Scientist: The target is a beta-lactamase-inhibitor-like PepSY-like domain-containing protein from Prevotellaceae, possibly just one domain of it: MKKIVLSIGLITLASYSFAQENRPFKGYYENEEYKVYLKFNFYDNNLTVPGQEIFGKLPGFLGDKLDGRKWLISDAKIINNKEADVSMINDVGSEDLKAKIQLLNDSTLRLKQVEGSVLKIARSGKWVRIPKILEFRPHK

The starting binder is this nanobody, numbered sequentially along its chain: QVQLQESGGGLVQAGGSLRLSCAVSGISVSSSALYWYRQAPGKQRELVAIILATGFIAYADSAKGRFTISRDNTKNTVYLQMDNLKPEDTAVYYCNAKIDFGDYWGQGTQVTVSS

Backbone model:
């Protein structure tokens, strides 16, 4: 509403400018229980996946602190400032899924698997399934 | 029981072409990520091309525009068509398949490009 800008000119202009520069779907988040992490930038789609560099730059990926396997984010669509839809494929391309990334507050990201294969990670030569809903905190 | 067997290497003059084949048994090429690597004398093995199970393809910069990876699911075979070959392409070329926790290699085929 331009009325807000007109009534308190400088402050409303600064608030409007700040909102345009806010990029919530660029980040690095971790989950301690499963030792996995998410790196992403859905604005520039500029992430190079370690060990999968031949695929060039992607919107992001899910990595694992205990294993070299990756899930690639092949497509991302920002729905609003709190939610994005993503497509993910595993590092051999044999499984894929759709998920939502939800920014619940400044310290909590939720990854919600909604369709397709089950997200899983390797542990000592066996698959471990990632819960359908898993929460992540910002990397420090 | 999983076996990968490369063929099609040899001696070729610069500017020439070769087609490498990788016959696969024990697993399906349609369910695997298939890789071509190469290793020149005294150098580290380098990834040249990949075809994922879904058919998604990527190339190393050194191969783009000159090399083409493809597969034939009915023959369970993966190919590397190499065109406009250069002396720096001289290497042993290896086929590699990754599926689940398996990582399988062929014996390699020598490609030698003379100037």
């Amino acid at each position: 509403m331009k009325k807000i800008v007109l009534s308190i000119g400088l402050i409303t202009l600064a608030s409007y400018s700040f909102a345009q520069e806010n990029r919530p779907f660029k980040g690095y988040y971790e989950n301690e229980e499963y030792k996995v992490y998410l790196k992403f930038n859905f604005y520039d789609n500029n992430l190079t996946v370690p060990g999968q560099e031949i695929f060039g730059k992607l919107p992001g990926f899910l990595g694992d602190k205990l294993d070299g396997r990756k899930w690639l984010i092949s497509d991302a669509k920002i729905i609003n400032n709190k939610e994005a839809d993503v497509s993910m494929i595993n590092d051999v391309g044999s499984e894929d899924l759709k998920a939502k990334i939800q920014l619940l507050n400044d310290s909590t990201l939720r990854l919600k698997q909604v369709e397709g294969s089950v997200l899983k990670i390797a542990r000592s030569g066996k698959w471990v399934r990632i819960p359908k809903i898993l929460e992540f905190r910002p990397h420090k | 029981q999983v076996q990968l067997q490369e063929s099609g290497g040899g001696l070729v003059q610069a500017g020439g072409s070769l087609r490498l084949s990788c016959a696969v048994s024990g697993i399906s090429v349609s369910s695997s990520a298939l890789y071509w690597y190469r290793q020149a004398p005294g150098k580290q093995r380098e990834l040249v091309a990949i075809i994922l199970a879904t058919g998604f393809i990527a190339y190393a910069d050194s191969a783009k525009g000159r090399f083409t990876i493809s597969r034939d699911n009915t023959k369970n075979t993966v190919y590397l068509q190499m065109d406009n070959l250069k002396p720096e392409d001289t290497a042993v070329y290896y086929c590699n398949a990754k599926i689940d926790f398996g990582d399988y290699w062929g014996q390699g085929t020598q490609v030698t490009v003379s100037s």

Colleague: All the structures and mutation effects here come from computational predictions, and none from measurement.

Scientist: What does Asp100His, in the binder's CDR3, do?

Colleague: It is expected to reduce affinity. Asp100 makes a backbone hydrogen bond to the target's Arg69, and with histidine the nanobody has no reliable placement. A small, negative side chain may suit the neighbourhood of that positive arginine better than a ring does. The starting design remains the baseline.

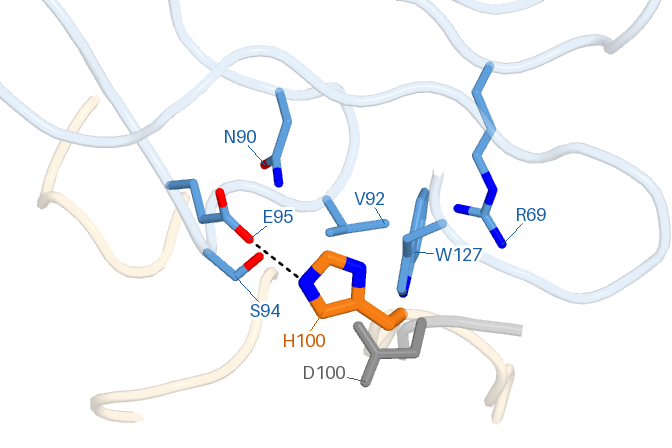
Asp100His, with the old side chain in gray, the new one in orange, and target residues including Arg69 and Trp127 in blue. The close-ups each come from a single predicted structure, whose polar contacts are dashed; the text goes by what most predictions agree on, which may be fewer bonds.

Scientist: How about Leu52Glu, in CDR2?

Colleague: That design is expected to be a weaker binder. Leu52 rests against the target's Phe55, Val92 and Gly93, whereas the glutamate version finds no convincing fit. Burying a charge against such a nonpolar patch is probably costly, and leucine stays.

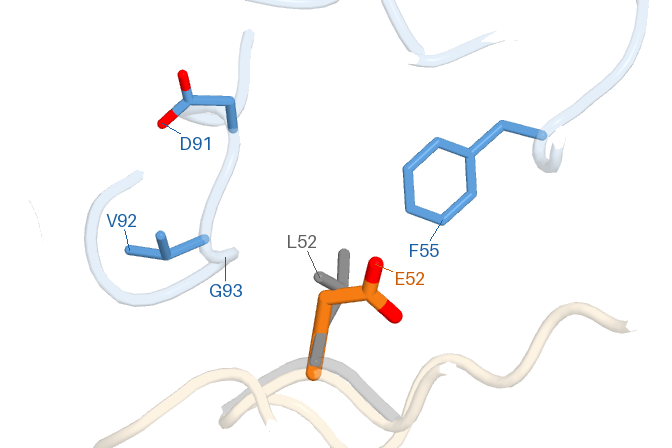
Leu52Glu laid onto the earlier design's pose, beside the target's Phe55, Asp91, Val92 and Gly93.

Scientist: And Tyr35Asp, in CDR1?

Colleague: Predicted affinity is about the same, so the baseline keeps tyrosine. Tyr35 only grazes the target's Asp91, and aspartate makes no lasting contact. Elsewhere, the binder's Asp100 gains a hydrogen bond to the target's Ser94 and contact with Trp127, but comes near the similarly charged Glu95. The binder's Ala53 also loses its backbone hydrogen bond with the target's Val92 and its contact with Ser94. These gains and losses may cancel.

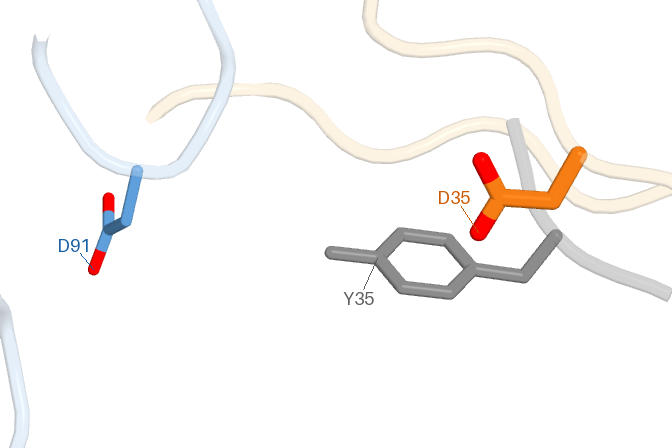
Tyr35Asp with the target's Asp91.

Scientist: What if Ala53Val and Tyr59Gln in CDR2 come together with Asp100Phe in CDR3?

Colleague: The modelled interface deteriorates, and none is kept. In the baseline, Ala53 and Asp100 make backbone hydrogen bonds to the target's Val92 and Arg69 respectively, while Tyr59 brushes its Ile54. The new design's position is too uncertain to read contacts from, and the blame cannot be assigned to any one mutation.

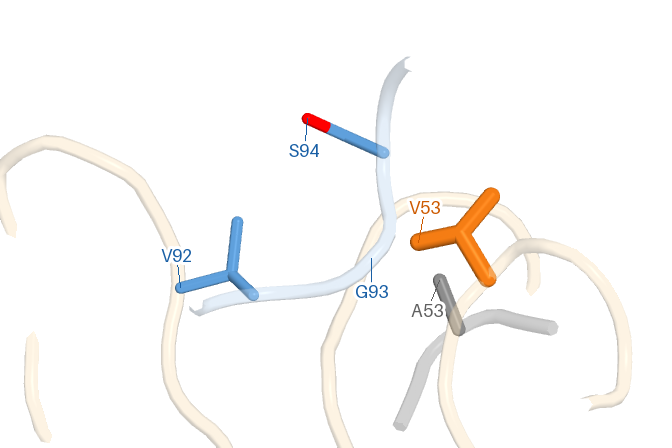
Ala53Val with the target's Val92, Gly93 and Ser94.

Scientist: What happens with Ile50Trp, in CDR2?

Colleague: It is expected to weaken binding. Ile50 lies against Ile54 and Phe55 on a target helix, and with tryptophan no dependable binding arrangement emerges. Both side chains are hydrophobic, so the likely trouble is the bulk of the double ring. Isoleucine stays.

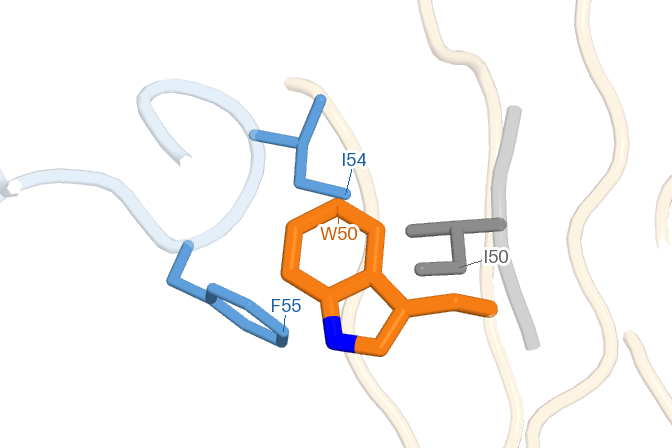
Ile50Trp with the target's Ile54 and Phe55.

Scientist: How does Ser32Ala, in CDR1, fare?

Colleague: The modelled interface improves, and this design becomes the baseline. Ser32 has no consistent contact with the target, while alanine lightly touches the target's Val92. Dropping a hydroxyl near a nonpolar side chain could help, although so faint a contact hardly explains the gain.

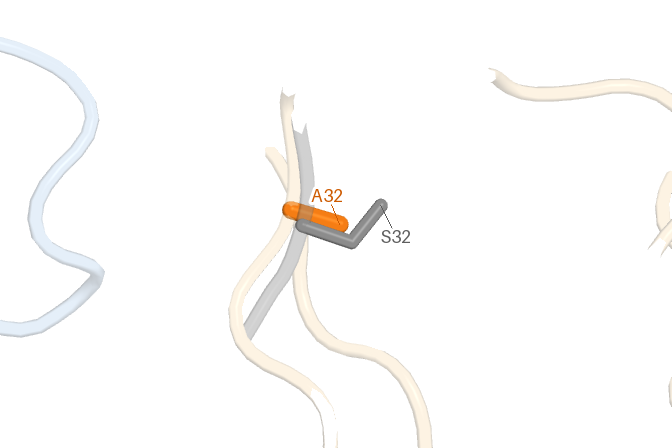
Ser32Ala, with no target residue close enough to be drawn.

Scientist: With Ala32 in place, what does Leu52Tyr do in CDR2?

Colleague: It is expected to reduce affinity, so it is not adopted. Leucine's contacts with the target's Phe55, Val92 and Gly93 give way to an ill-defined complex. The longer, more rigid side chain may be hard to accommodate in this particular baseline.

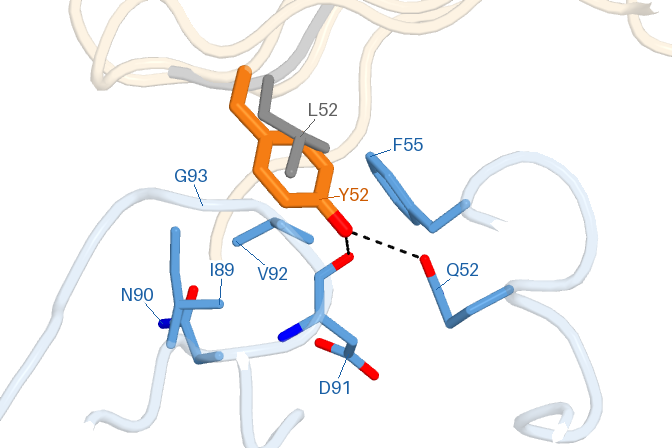
Leu52Tyr among target residues including Gln52, Phe55, Val92 and Gly93.

Scientist: And Lys98Arg, in CDR3?

Colleague: The modelled interface is essentially unchanged, and the baseline stands. Lysine and arginine both just skim the target's Val92. The swap preserves the positive charge and the marginal contact, which fits a neutral result.

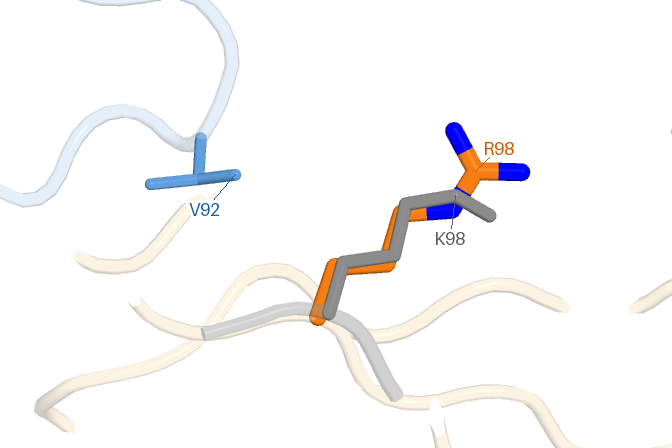
Lys98Arg with the target's Val92.

Scientist: What about Ala53Ile, in CDR2?

Colleague: That design is expected to be a much weaker binder, and alanine stays. Ala53 sits against the target's Ser94 and bonds backbone to backbone with Val92, but the isoleucine version cannot be placed with any certainty. Such a hydrogen bond needs the main chains close together, and a bulky, branched side chain may hold them apart.

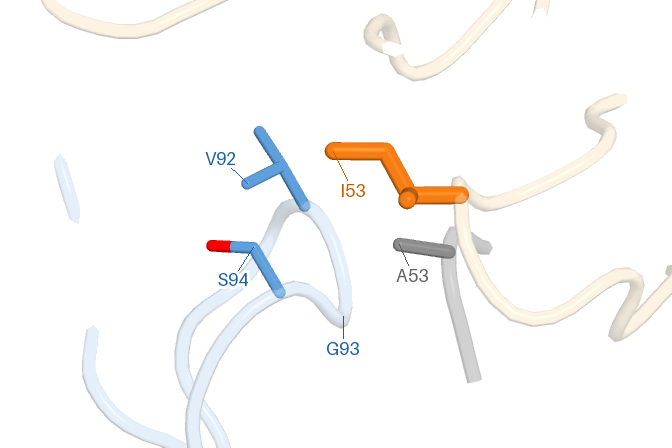
Ala53Ile with the target's Val92, Gly93 and Ser94.

Scientist: Suppose Ala53Ile is combined with Ala58Trp and Tyr59Phe, all in CDR2.

Colleague: The modelled interface deteriorates sharply, and all are dropped. The baseline has Ala53 on the target's Val92 loop, Ala58 against its Ile54 and Phe55, and Tyr59 at the edge of Ile54. This design has no well-defined binding mode. Ala53Ile is very damaging alone and could account for that, so we learn little about its companions.

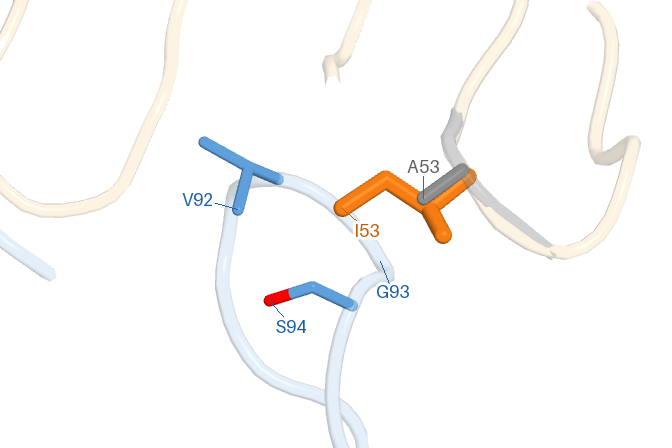
Ala53Ile laid onto the earlier design's pose, beside the target's Val92, Gly93 and Ser94.

Scientist: What comes of Ala32Glu and Ala33Val in CDR1, with Asp100Glu in CDR3?

Colleague: Together they are expected to reduce affinity greatly, so the baseline holds. There, Ala32 grazes the target's Val92 and Ala33 rests on it, while Asp100 has its backbone bond to the target's Arg69 and also a hydrogen bond to Trp127. The mutant gives no trustworthy arrangement. Every side chain grows, so crowding is plausible, as is a penalty for charge near Val92, but no cause is isolated.

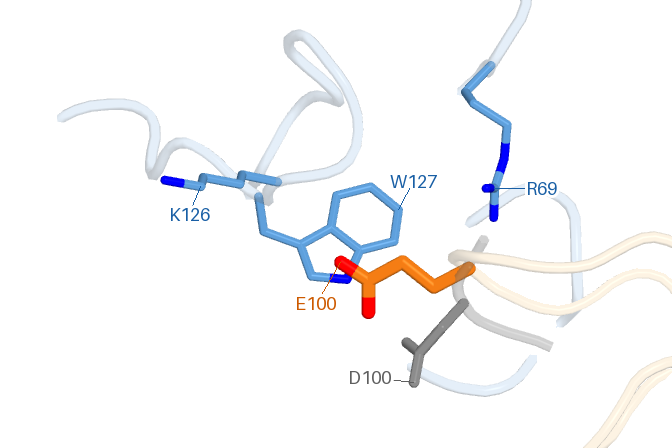
Asp100Glu laid onto the earlier design's pose, beside the target's Arg69, Lys126 and Trp127.

Scientist: What does Thr54Asn do, in CDR2?

Colleague: It is expected to enhance affinity greatly, and it joins Ala32 in the baseline. Threonine and asparagine both lie against the target's Gly93 and share a backbone hydrogen bond with it. What is new is that the binder's Ala53 also meets Gly93. Removing threonine's branch next to the backbone may let the loop settle closer, though the visible change is small for so large a gain.

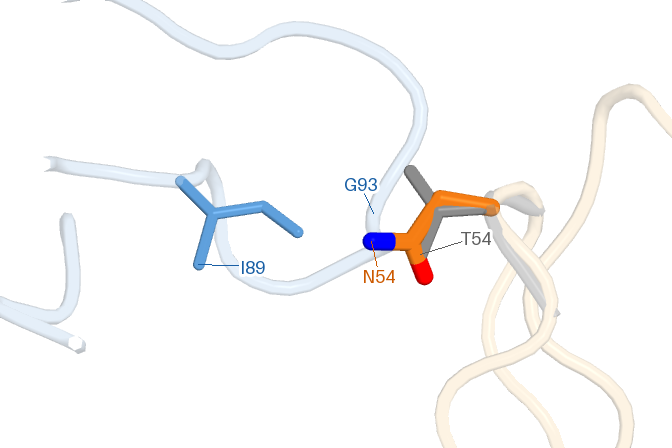
Thr54Asn with the target's Ile89 and Gly93.

Scientist: How about Ala58Met, also in CDR2?

Colleague: The modelled interface deteriorates markedly, and alanine is retained. Methionine meets the same target residues, Ile54 and Phe55, so the contacts alone don't explain the loss. There may be too little room against the helix for a long side chain.

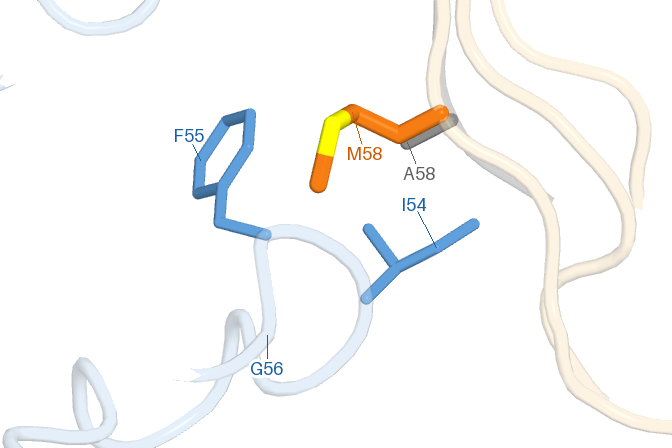
Ala58Met with the target's Ile54, Phe55 and Gly56.

Scientist: And Ala58Val?

Colleague: This design is also expected to be a much weaker binder than the baseline, which keeps Ala58. Valine still contacts the target's Ile54 and Phe55. With both a long side chain and a short, branched one faring poorly, I infer that small size matters more here than added hydrophobic surface.

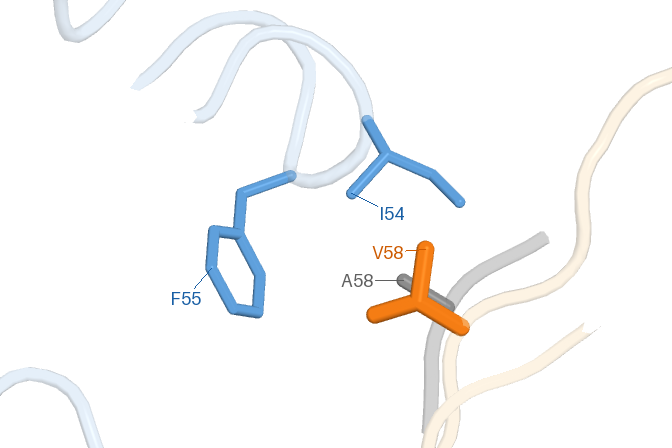
Ala58Val with the target's Ile54 and Phe55.

Scientist: What is the effect of Phe101Tyr, in CDR3?

Colleague: Predicted affinity falls steeply, so phenylalanine stays. Phe101 nestles against the target's Ala122, Gly125, Lys126 and Trp127. Tyrosine makes only glancing contact with Arg69 and Trp127, and the binder's Asp100 loses its hydrogen bond to that tryptophan. The added hydroxyl seems to unseat the ring, perhaps for lack of space or a polar partner.

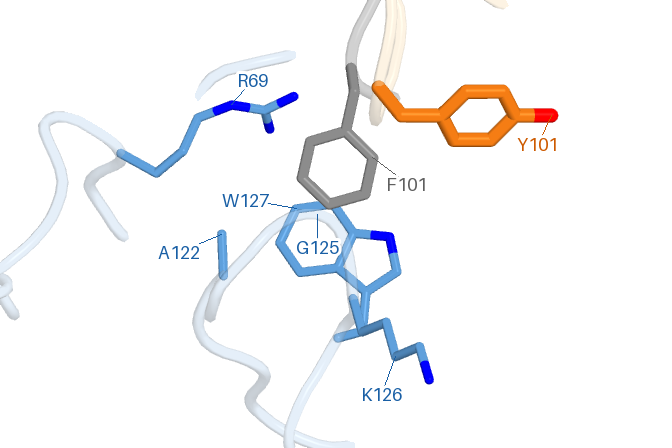
Phe101Tyr with the target's Arg69, Ala122, Gly125, Lys126 and Trp127.

Scientist: What about Leu52Tyr in CDR2, together with Lys98Arg and Asp103Arg in CDR3?

Colleague: That design is expected to be a stronger binder, and all three mutations enter the baseline. Tyr52 keeps leucine's contacts with the target's Phe55, Val92 and Gly93, reaches Leu72, Ile89 and Asp91, and hydrogen bonds to the target's Gln52. Where Lys98 only skims the target's Val92, Arg98 lies against both Val92 and Arg69, despite the like charge of the latter. Binder position 103 has no persistent contact before or after.

Scientist: How does that square with the single mutations?

Colleague: Alone, Leu52Tyr is unfavorable and Lys98Arg neutral, but on a baseline without Asn54. Tyrosine's extra reach may pay off only with that asparagine or with the accompanying arginines. Asp103Arg never appears alone, and no single mutation can take the credit.

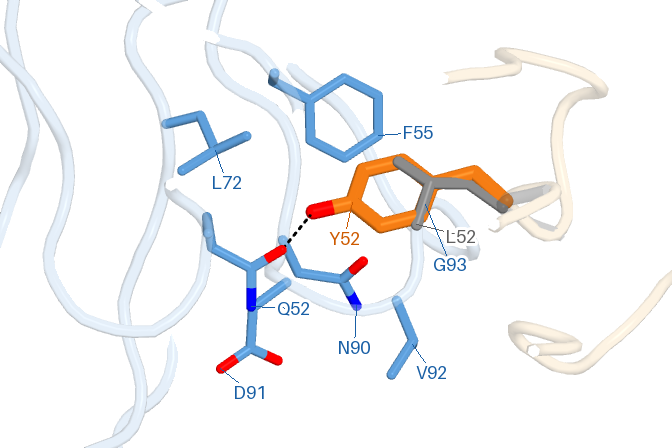
Leu52Tyr among target residues including Gln52, Phe55, Leu72, Asp91 and Val92.

Scientist: On that baseline, what does Phe101Trp do in CDR3?

Colleague: It is expected to reduce affinity substantially, and it is not kept. Like phenylalanine, tryptophan lies against the target's Ala122, Gly125, Lys126 and Trp127, so no lost contact explains the result. Taken with the tyrosine design, it suggests a site closely matched to phenylalanine's size and nonpolar ring.

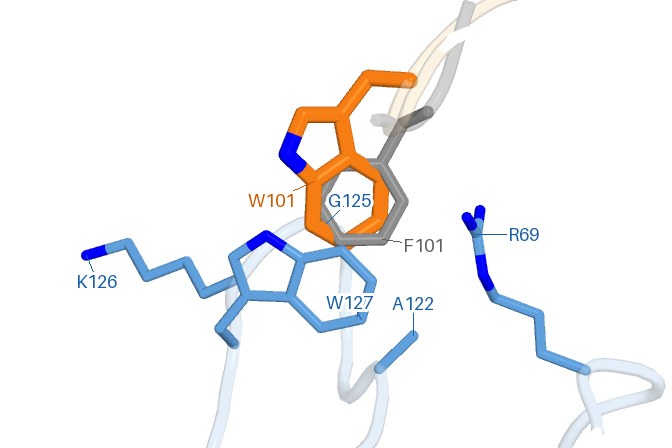
Phe101Trp with the target's Arg69, Ala122, Gly125, Lys126 and Trp127.

Scientist: And Tyr35Lys in CDR1, with Ile50Val and Ala58Leu in CDR2?

Colleague: The modelled interface deteriorates severely, leaving the baseline as it is. Tyr35 brushes the target's Asp91, and Ile50 and Ala58 both cover its Ile54 and Phe55, but after the mutations the nanobody's placement is unresolved. Leucine is a reasonable suspect given the other enlargements at position 58, though the effects cannot be separated.

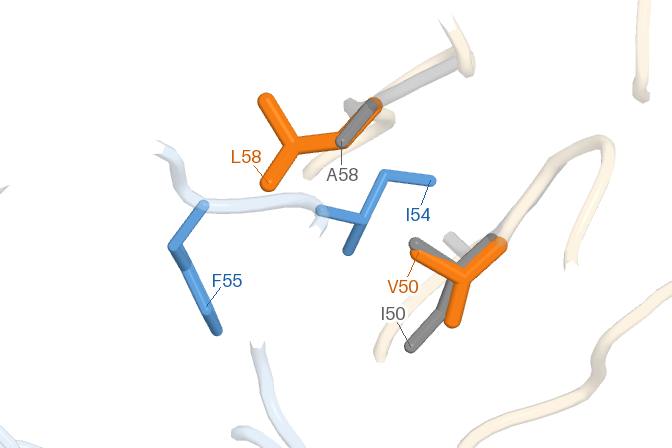
Ala58Leu and Ile50Val with the target's Ile54 and Phe55.

Scientist: Which design comes out best overall?

Colleague: The one carrying Ser32Ala, Leu52Tyr, Thr54Asn, Lys98Arg and Asp103Arg. It is expected to be a much stronger binder than the starting design, and its interface is predicted with confidence.

Its sequence is: QVQLQESGGGLVQAGGSLRLSCAVSGISVSSAALYWYRQAPGKQRELVAIIYANGFIAYADSAKGRFTISRDNTKNTVYLQMDNLKPEDTAVYYCNARIDFGRYWGQGTQVTVSS

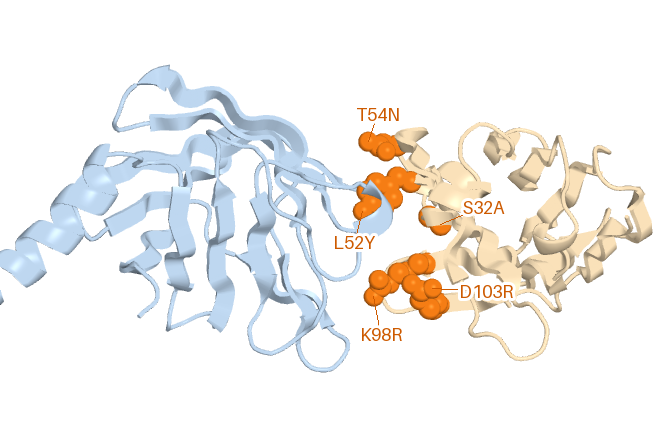
The whole final complex, with the target in pale blue, the binder in pale orange, and side chains that differ from the start as orange spheres.

Scientist: So what does this target want from a binder?

Colleague: The predictions favor closely fitted nonpolar side chains on the target's helix at Ile54 and Phe55, supplied by the binder's Ile50, a small Ala58 and the framework residue Leu47. Along the target's loop at Val92 and Gly93, they favor backbone hydrogen bonds from Ala53 and Asn54, with alanines at binder positions 32 and 33. The binder's Tyr52 bridges helix and loop, and its Phe56 rests on the target's Ile89. That tyrosine is favored only in the design that also has Asn54, Arg98 and Arg103, and leucine does better in the earlier setting.

In CDR3, they favor Asp100 bonding to the target's Arg69 and Trp127, and a plain phenylalanine ring at position 101 against the target's Ala122 and Gly125 to Trp127. The things to avoid in the binder are extra bulk at 50, 53 and 58, glutamate at 52, histidine at 100, and tyrosine or tryptophan at 101. Even when a larger side chain keeps the same contacts, predicted affinity can be far lower.